# Side-chain changes in a nanobody against Spx

The target is the regulatory protein Spx from Burkholderiales, or possibly one domain of it.

Target sequence: MWLRYHASMIHVFGIPNCETVKKARAWLEAHGVAYTFHDFKKQGVPTERLDAWLAALGWEALLNRRGTTWRQLDDATRAGVTDGASARALMLAKPSVIRRPVVDWGDRITAGFDPDDWARHATRR

Starting nanobody: QLQLVESGGGLVQAGGSMRLSCAASRNIDFALLGWHRQAPGKQRELVAKIEYGELTYADSVKGRFTISRDNTKNTVYLQMNSLKVEDTAVYYCAALIATTYELYWGQGTQVTVSS

Backbone model:
């Protein structure tokens, strides 16, 4: 059964100009998956959603250390990110450090684009 | 870089048949190929796709529509039989390149099914 049959709304969060987000959205559209898109830059990160993502994934999985925003932080700021609370504070202040896209599938939350995993989750190809 | 050109749309009576074609400007051997449609006031929806030889159809068109491809002509087809008024839509060809996840769309072709 495709995710669309369960009437669950799929929510995609990120930054629309991010290449990984563009690829992920293209994948969903090509596979006929309906979703809503939440733009971190335009609308910010809702605190309740961020708390749910941190609980589901852990802060290390959610933190994007390979992006420009992380690399441009000063050394003291990077060194200060050592637990969920410090990661959360940084993510609210600088949403671009969040690994993108975050996708709420209803029954599962993921961070990043993994087309092999997504194909297995959808049970259709 | 990749251009997709649909043809074959038009007006057809309910119960009739129509064949849509989508010509690609270059090789699409390793792409997810699909037909989507958008009816007035509705969201675009997947109608049929080919992914590495595996065919998938929307429930609303199963048994009536057939997607196929001609590898030598870089062309994908949609054969539509037993057409219904609710099949009225703009039909779009799509190609998702497997290695880059670049998604290309055609300009669309109108299919109008009259009762």
């Amino acid at each position: 059964m495709w995710l669309r049959y369960h009437a669950s709304m799929i929510h995609v969060f990120g930054i629309p100009n991010c290449e990984t987000v563009k690829k992920a959205r293209a994948w969903l559209e090509a596979h006929g998956v309906a979703y809503t898109f939440h733009d971190f830059k335009k609308q910010g990160v809702p605190t309740e959603r961020l708390d749910a993502w941190l609980a589901a994934l852990g802060w290390e999985a959610l933190l994007n250390r390979r992006g420009t925003t992380w690399r441009q932080l000063d050394d003291a700021t990077r060194a200060g990110v050592t637990d969920g609370a410090s990661a959360r504070a940084l993510m609210l202040a600088k949403p671009s450090v969040i690994r993108r896209p975050v996708v709420d599938w209803g029954d599962r939350i993921t961070a990043g684009f993994d087309p092999d995993d997504w194909a297995r989750h959808a049970t259709r190809r | 870089q990749l251009q997709l050109v649909e043809s074959g749309g038009g007006l057809v009576q309910a119960g009739g048949s129509m064949r849509l074609s989508c010509a690609a400007s270059r090789n699409i051997d390793f792409a997810l190929l699909g037909w989507h449609r958008q009816a007035p006031g509705k969201q675009r929806e997947l109608v049929a796709k080919i992914e590495y030889g595996e065919l998938t159809y929307a429930d609303s068109v199963k048994g009536r529509f057939t997607i196929s491809r001609d590898n030598t002509k870089n062309t994908v087809y949609l054969q539509m039989n037993s057409l219904k008024v609710e099949d009225t839509a703009v039909y779009y060809c799509a190609a998702l390149i497997a290695t880059t996840y670049e998604l290309y769309w055609g300009q669309g072709t109108q299919v109008t099914v009259s009762s």

Numbering is sequential along each chain and follows no antibody scheme. The site on Spx comprises the helical residues Lys23, Ala26, Trp27, Glu29, Ala30, His31 and Pro115, plus Gly32 and Phe113 in loops.

All structures and binding effects here are model predictions, and experiments might show something different. Each round makes one change to the parent sequence, meaning the best nanobody so far.

## Round 1: p.Lys49Met

Lys49, in CDR2, only grazes target Ala30 and His31. With methionine, predicted affinity increases, and the change is kept. Met49 packs against His31, probably because an uncharged, flexible chain settles more easily on the ring.

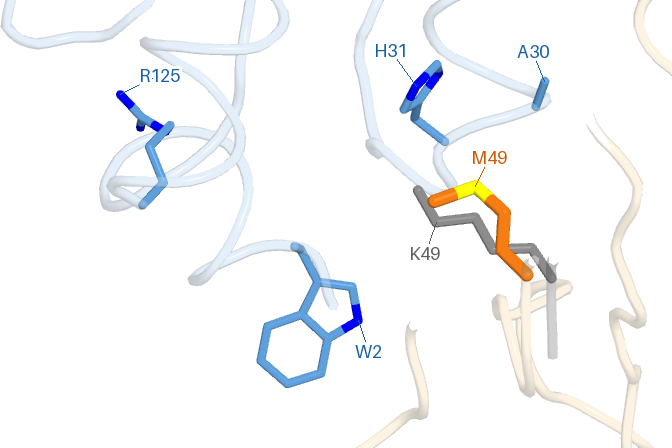
p.Lys49Met near target Ala30 and His31, with the old side chain gray, the new one orange and target residues blue. These views use one predicted model apiece and draw its polar contacts as dashes; the text counts only contacts that most of the models share.

## Round 2: p.Tyr101Arg

Tyr101, in CDR3, lies against target Lys23, Trp27, Phe113 and Pro115. Arginine sends computed binding sharply down. No reliable pose emerges, and a positive charge likely suits this largely nonpolar patch poorly.

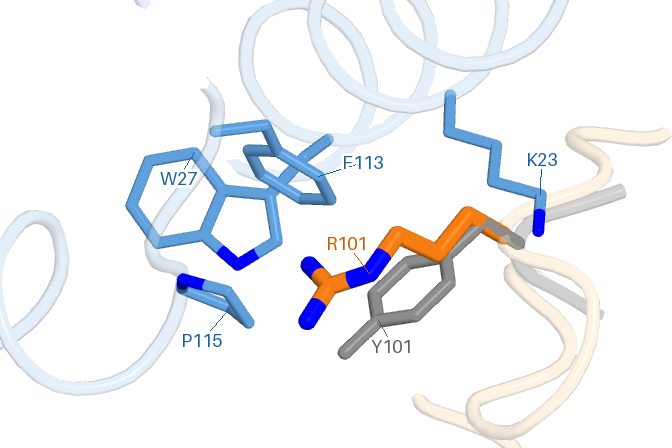
p.Tyr101Arg overlaid on the parent pose, with target Lys23, Trp27, Phe113 and Pro115.

## Round 3: p.Leu32Thr

Leu32, in CDR1, rests on target His31. Predicted affinity decreases greatly with threonine. The variant cannot be placed with confidence; its shorter, more polar side chain may fail to cover the histidine.

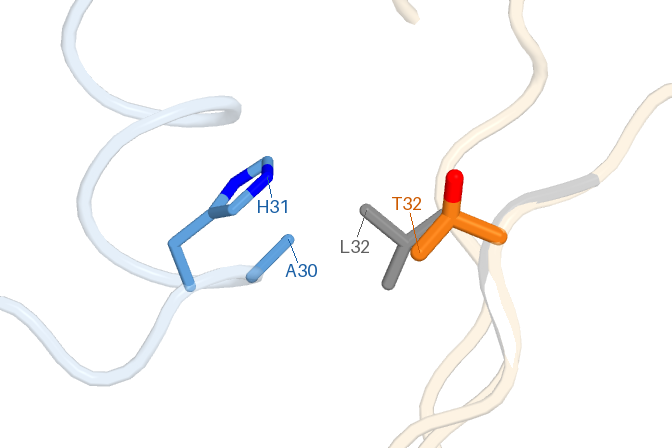
p.Leu32Thr on the parent pose, beside target Ala30 and His31.

## Round 4: p.Tyr101His

Histidine replaces the tyrosine that meets target Lys23, Trp27, Phe113 and Pro115. Computed binding goes far down. The pose is uncertain, suggesting that a smaller, more polar ring cannot stand in for tyrosine.

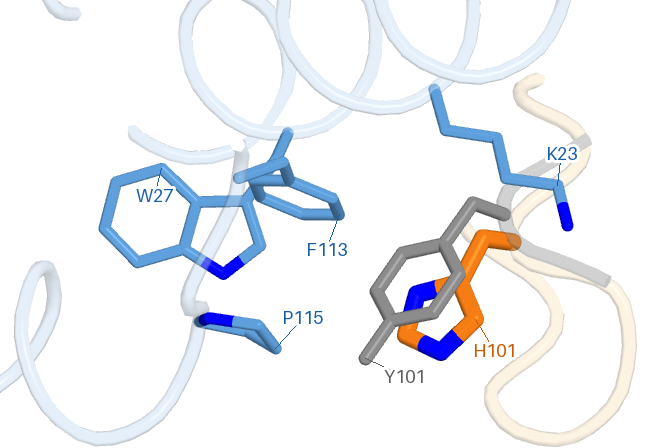
p.Tyr101His on the parent pose, facing target Trp27 and Phe113.

## Round 5: p.Leu103Arg

Leu103, in CDR3, covers target Ala26 and Ala30. Arginine brings a large decrease in predicted affinity. There is no dependable pose, perhaps because two alanine methyl groups offer nothing to offset burying a charge.

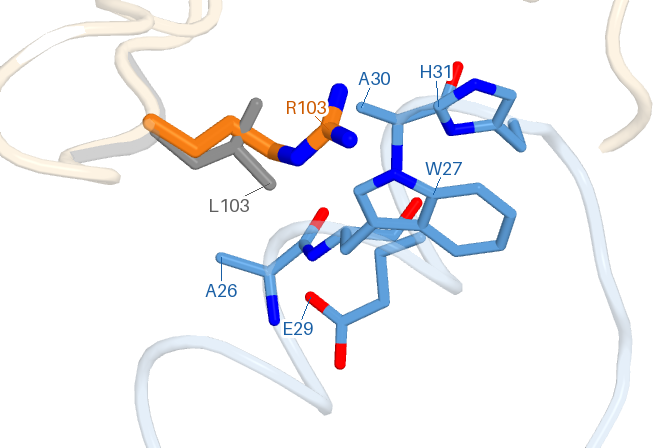
p.Leu103Arg on the parent pose, near target Ala26, Glu29 and Ala30.

## Round 6: p.Thr99Glu

Thr99, in CDR3, makes no lasting contact with Spx. With glutamate, computed binding goes up strongly, and the change joins Met49 in the parent sequence. Glu99 has no steady partner either, but nanobody Leu46 gains packing against target Trp2 and His31, and nanobody Thr56 against Trp2. The effect may be indirect, through loop shape or overall charge.

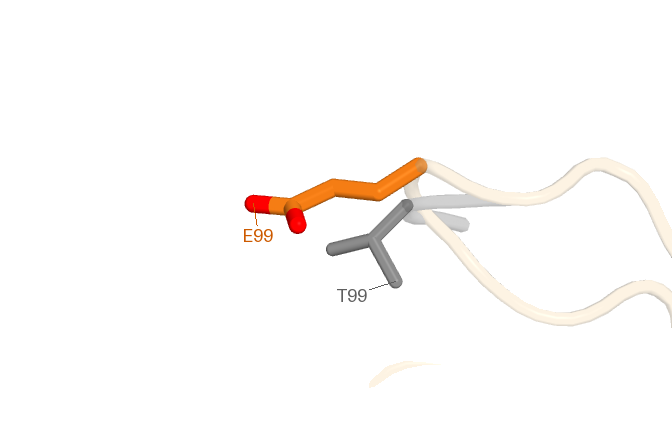
p.Thr99Glu, with no target residue close enough to draw.

## Round 7: p.Tyr52Asn

Tyr52, in CDR2, has no stable contact with the target. Predicted affinity increases with asparagine, which is carried forward. Asn52 also lacks a steady partner, so contacts do not explain the gain.

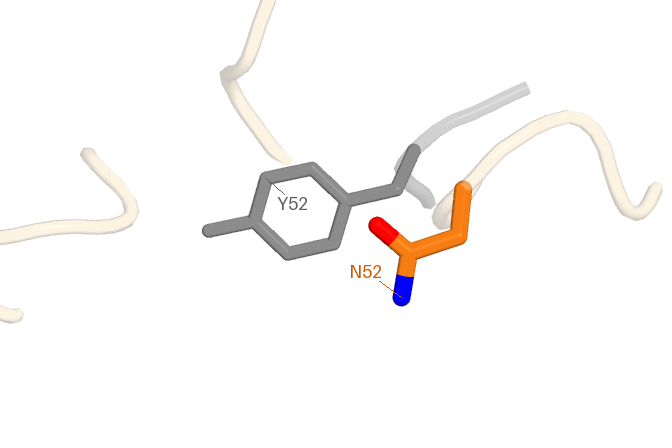
p.Tyr52Asn, with no target residue in drawing range.

## Round 8: p.Glu99Val

Glu99, still without a steady target contact, becomes valine. Computed binding goes down steeply. The pose shifts, and Val99 brushes target Arg49. Valine and the original threonine are both uncharged and beta-branched, so either trait could be a drawback here.

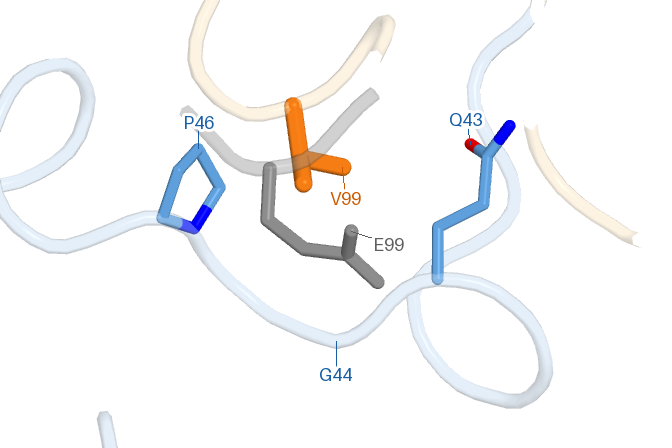
p.Glu99Val near target Gln43, Gly44 and Pro46, with the parent overlaid on the variant's pose.

## Round 9: p.Glu51Tyr

In the parent sequence, Glu51 of CDR2 hydrogen-bonds to target His31 and packs against it. Tyrosine decreases predicted affinity. Tyr51 holds neither contact, presumably because its bulky ring cannot put an oxygen where the carboxylate does.

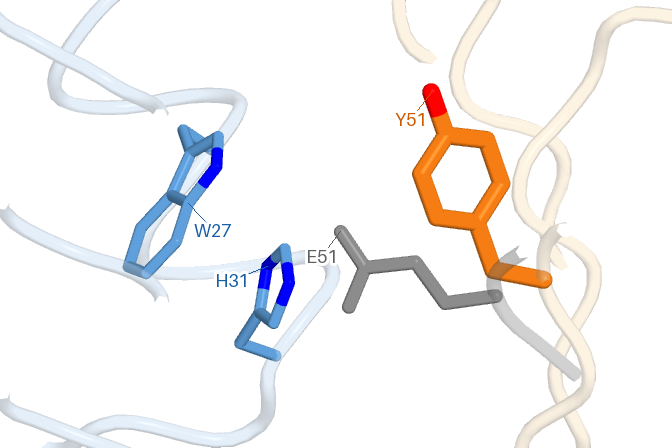
p.Glu51Tyr beside target Trp27 and His31.

## Round 10: p.Tyr101Gly

Glycine removes the side chain that spans target Lys23, Trp27, Phe113 and Pro115. Computed binding goes down. Gly101 only skims target Lys23 and Ala26, while nanobody Leu103 gains packing against target Glu29. That may be partly why glycine costs less than arginine or histidine.

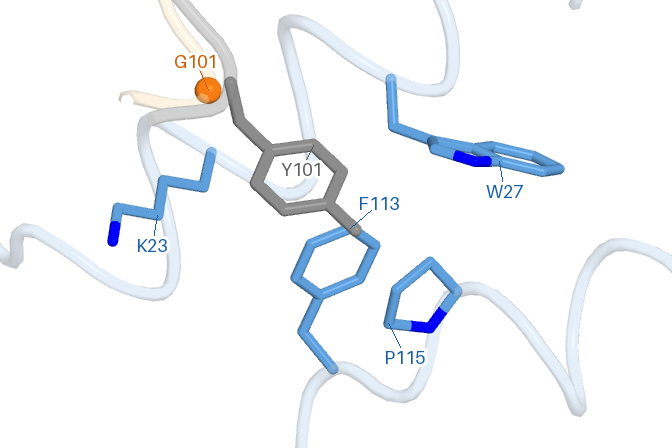
p.Tyr101Gly with target Lys23, Trp27, Phe113 and Pro115.

## Round 11: p.Leu103Thr

Threonine takes the place of the leucine over target Ala26 and Ala30. Predicted affinity decreases sharply. Thr103 hydrogen-bonds to the Ala26 backbone, which apparently does not repay the lost nonpolar packing.

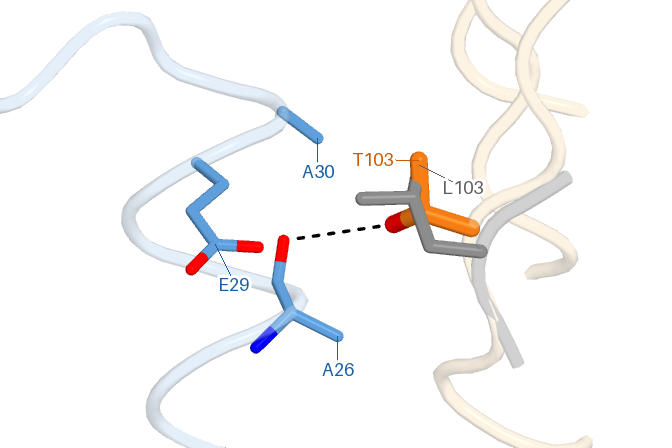
p.Leu103Thr near target Ala26, Glu29 and Ala30.

## Round 12: p.Glu51Thr

Glu51, the hydrogen-bond partner of target His31, becomes threonine. Computed binding goes down a long way. No trustworthy pose results, and threonine is probably too short to reach the histidine.

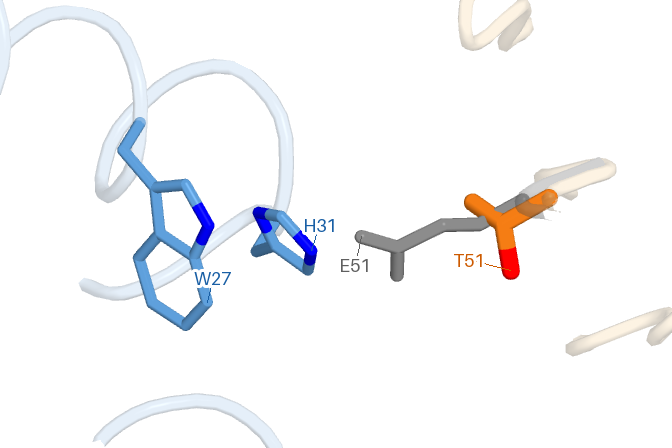
p.Glu51Thr on the parent pose, with target Trp27 and His31.

## Round 13: p.Leu103Arg

Arginine again replaces the leucine on target Ala26 and Ala30, now in a parent sequence carrying Asn52 and Glu99. The decrease in predicted affinity is again large. The pose remains unresolved, suggesting a local mismatch that gains elsewhere cannot offset.

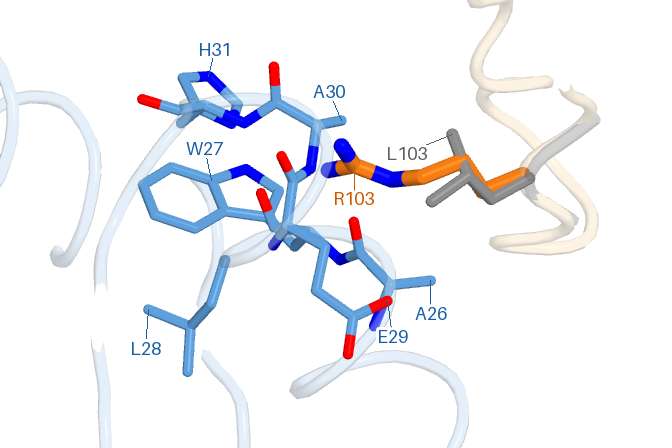
p.Leu103Arg on the parent pose, along target Ala26 to His31.

## Round 14: p.Tyr101Leu

Leucine replaces the ring that touches target Lys23, Trp27, Phe113 and Pro115. Computed binding goes down heavily. Leu101 keeps Lys23 and Phe113 but loses Trp27 and Pro115. Since glycine fares better, an ill-fitting side chain may cost more here than an empty space, even when it is nonpolar.

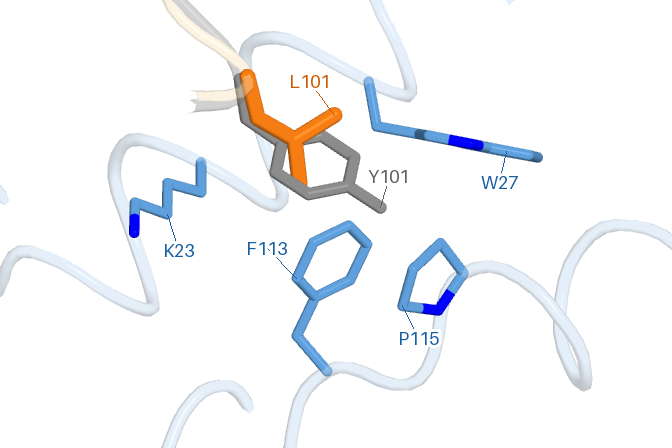
p.Tyr101Leu among target Lys23, Trp27, Phe113 and Pro115.

## Round 15: p.Leu96Arg

Leu96, in CDR3, sits against target Ala26, Trp27 and Ala30. With arginine, predicted affinity decreases greatly. The nanobody has no convincing placement, likely because a long, charged chain fits poorly at the nonpolar center of the site.

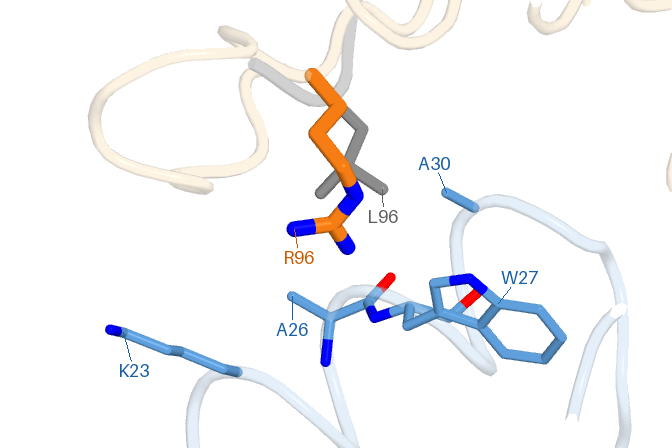
p.Leu96Arg on the parent pose, facing target Ala26, Trp27 and Ala30.

## Round 16: p.Leu96Gln

The same leucine, on target Ala26, Trp27 and Ala30, becomes glutamine. Computed binding goes far down. The pose is again uncertain, which suggests that even a neutral polar group is unwelcome here.

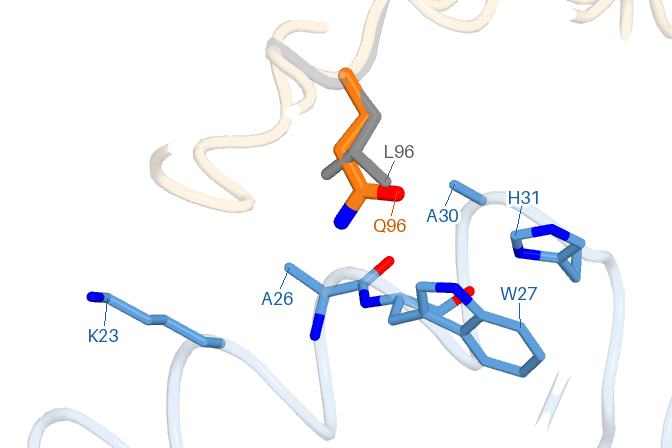
p.Leu96Gln on the parent pose, near target Ala26, Trp27 and Ala30.

## Round 17: p.Glu51Gln

Glutamine keeps the shape of Glu51, which bonds to target His31, but removes its charge. Predicted affinity decreases steeply. The nanobody takes a different pose, with Gln51 against target Arg108 and hydrogen-bonded to the backbone of target Ile109. The carboxylate itself seems to help hold the original arrangement.

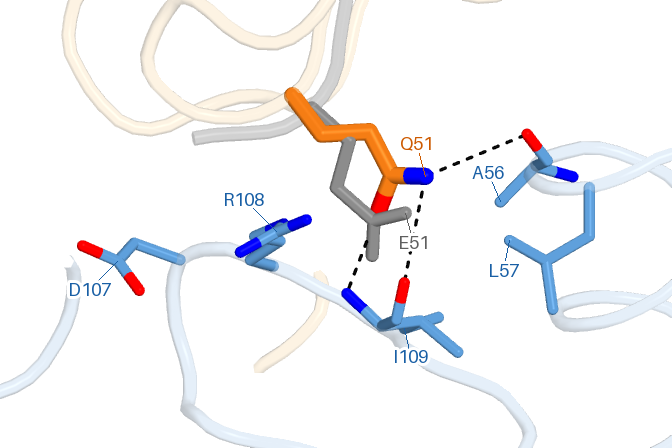
p.Glu51Gln near target Arg108 and Ile109, with the parent overlaid on the variant's pose.

## Round 18: p.Leu103Gln

Leu103, across target Ala26 and Ala30, becomes glutamine. Computed binding goes down sharply, and no reliable pose is found. As with arginine and threonine, a polar side chain appears to be a poor cover for the alanines.

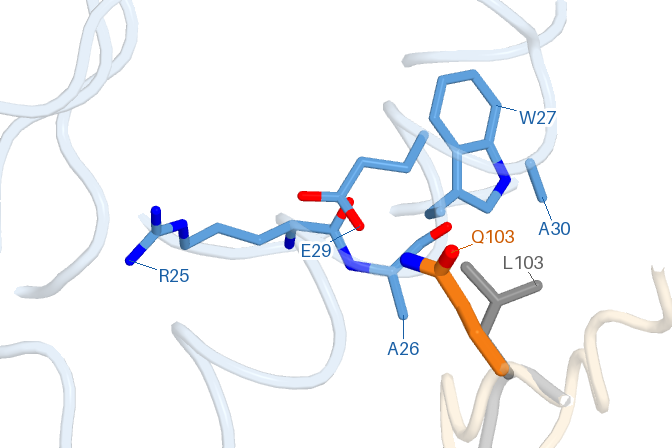
p.Leu103Gln on the parent pose, beside target Ala26, Glu29 and Ala30.

## Round 19: p.Tyr101Glu

Glutamate replaces the tyrosine on target Lys23, Trp27, Phe113 and Pro115. A large decrease in predicted affinity follows, with no settled pose. Any attraction to Lys23 is probably outweighed by placing a charge against nonpolar rings.

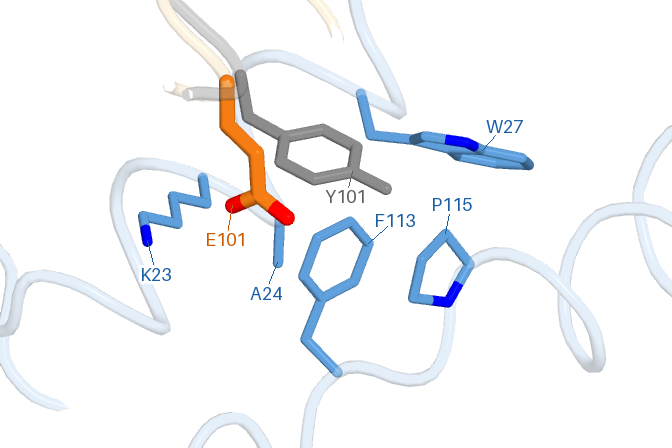
p.Tyr101Glu on the parent pose, with target Lys23, Trp27, Phe113 and Pro115.

## The resulting nanobody

The best design overall is p.Lys49Met/p.Tyr52Asn/p.Thr99Glu, whose predicted affinity is far above that of the start.

Final sequence: QLQLVESGGGLVQAGGSMRLSCAASRNIDFALLGWHRQAPGKQRELVAMIENGELTYADSVKGRFTISRDNTKNTVYLQMNSLKVEDTAVYYCAALIAETYELYWGQGTQVTVSS

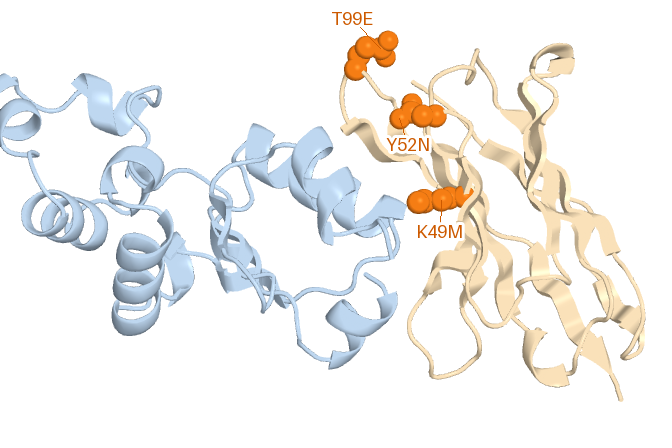
The final complex, with Spx pale blue, the nanobody pale orange and the side chains that differ from the start as orange spheres.

## What Spx wants from a binder

The predictions favor a well-fitted nonpolar CDR3 surface: leucines at 96 and 103 over target Ala26 and Ala30, and tyrosine at 101 against target Lys23, Trp27, Phe113 and Pro115. Around target His31, they favor packing from nanobody Leu32 and Met49 and a hydrogen bond from Glu51. Framework His36 and Leu46 touch target Ala30 and Gly32 respectively, though no round varies them.

Glu99 and Asn52 in the nanobody also raise computed binding despite lacking steady contacts, for reasons that remain uncertain.

The predictions disfavor polar or charged replacements for the nanobody's leucines at 32, 96 and 103, and the loss of glutamate at 51 or 99. They also argue against giving up Tyr101, whether for a charged, smaller or merely hydrophobic residue.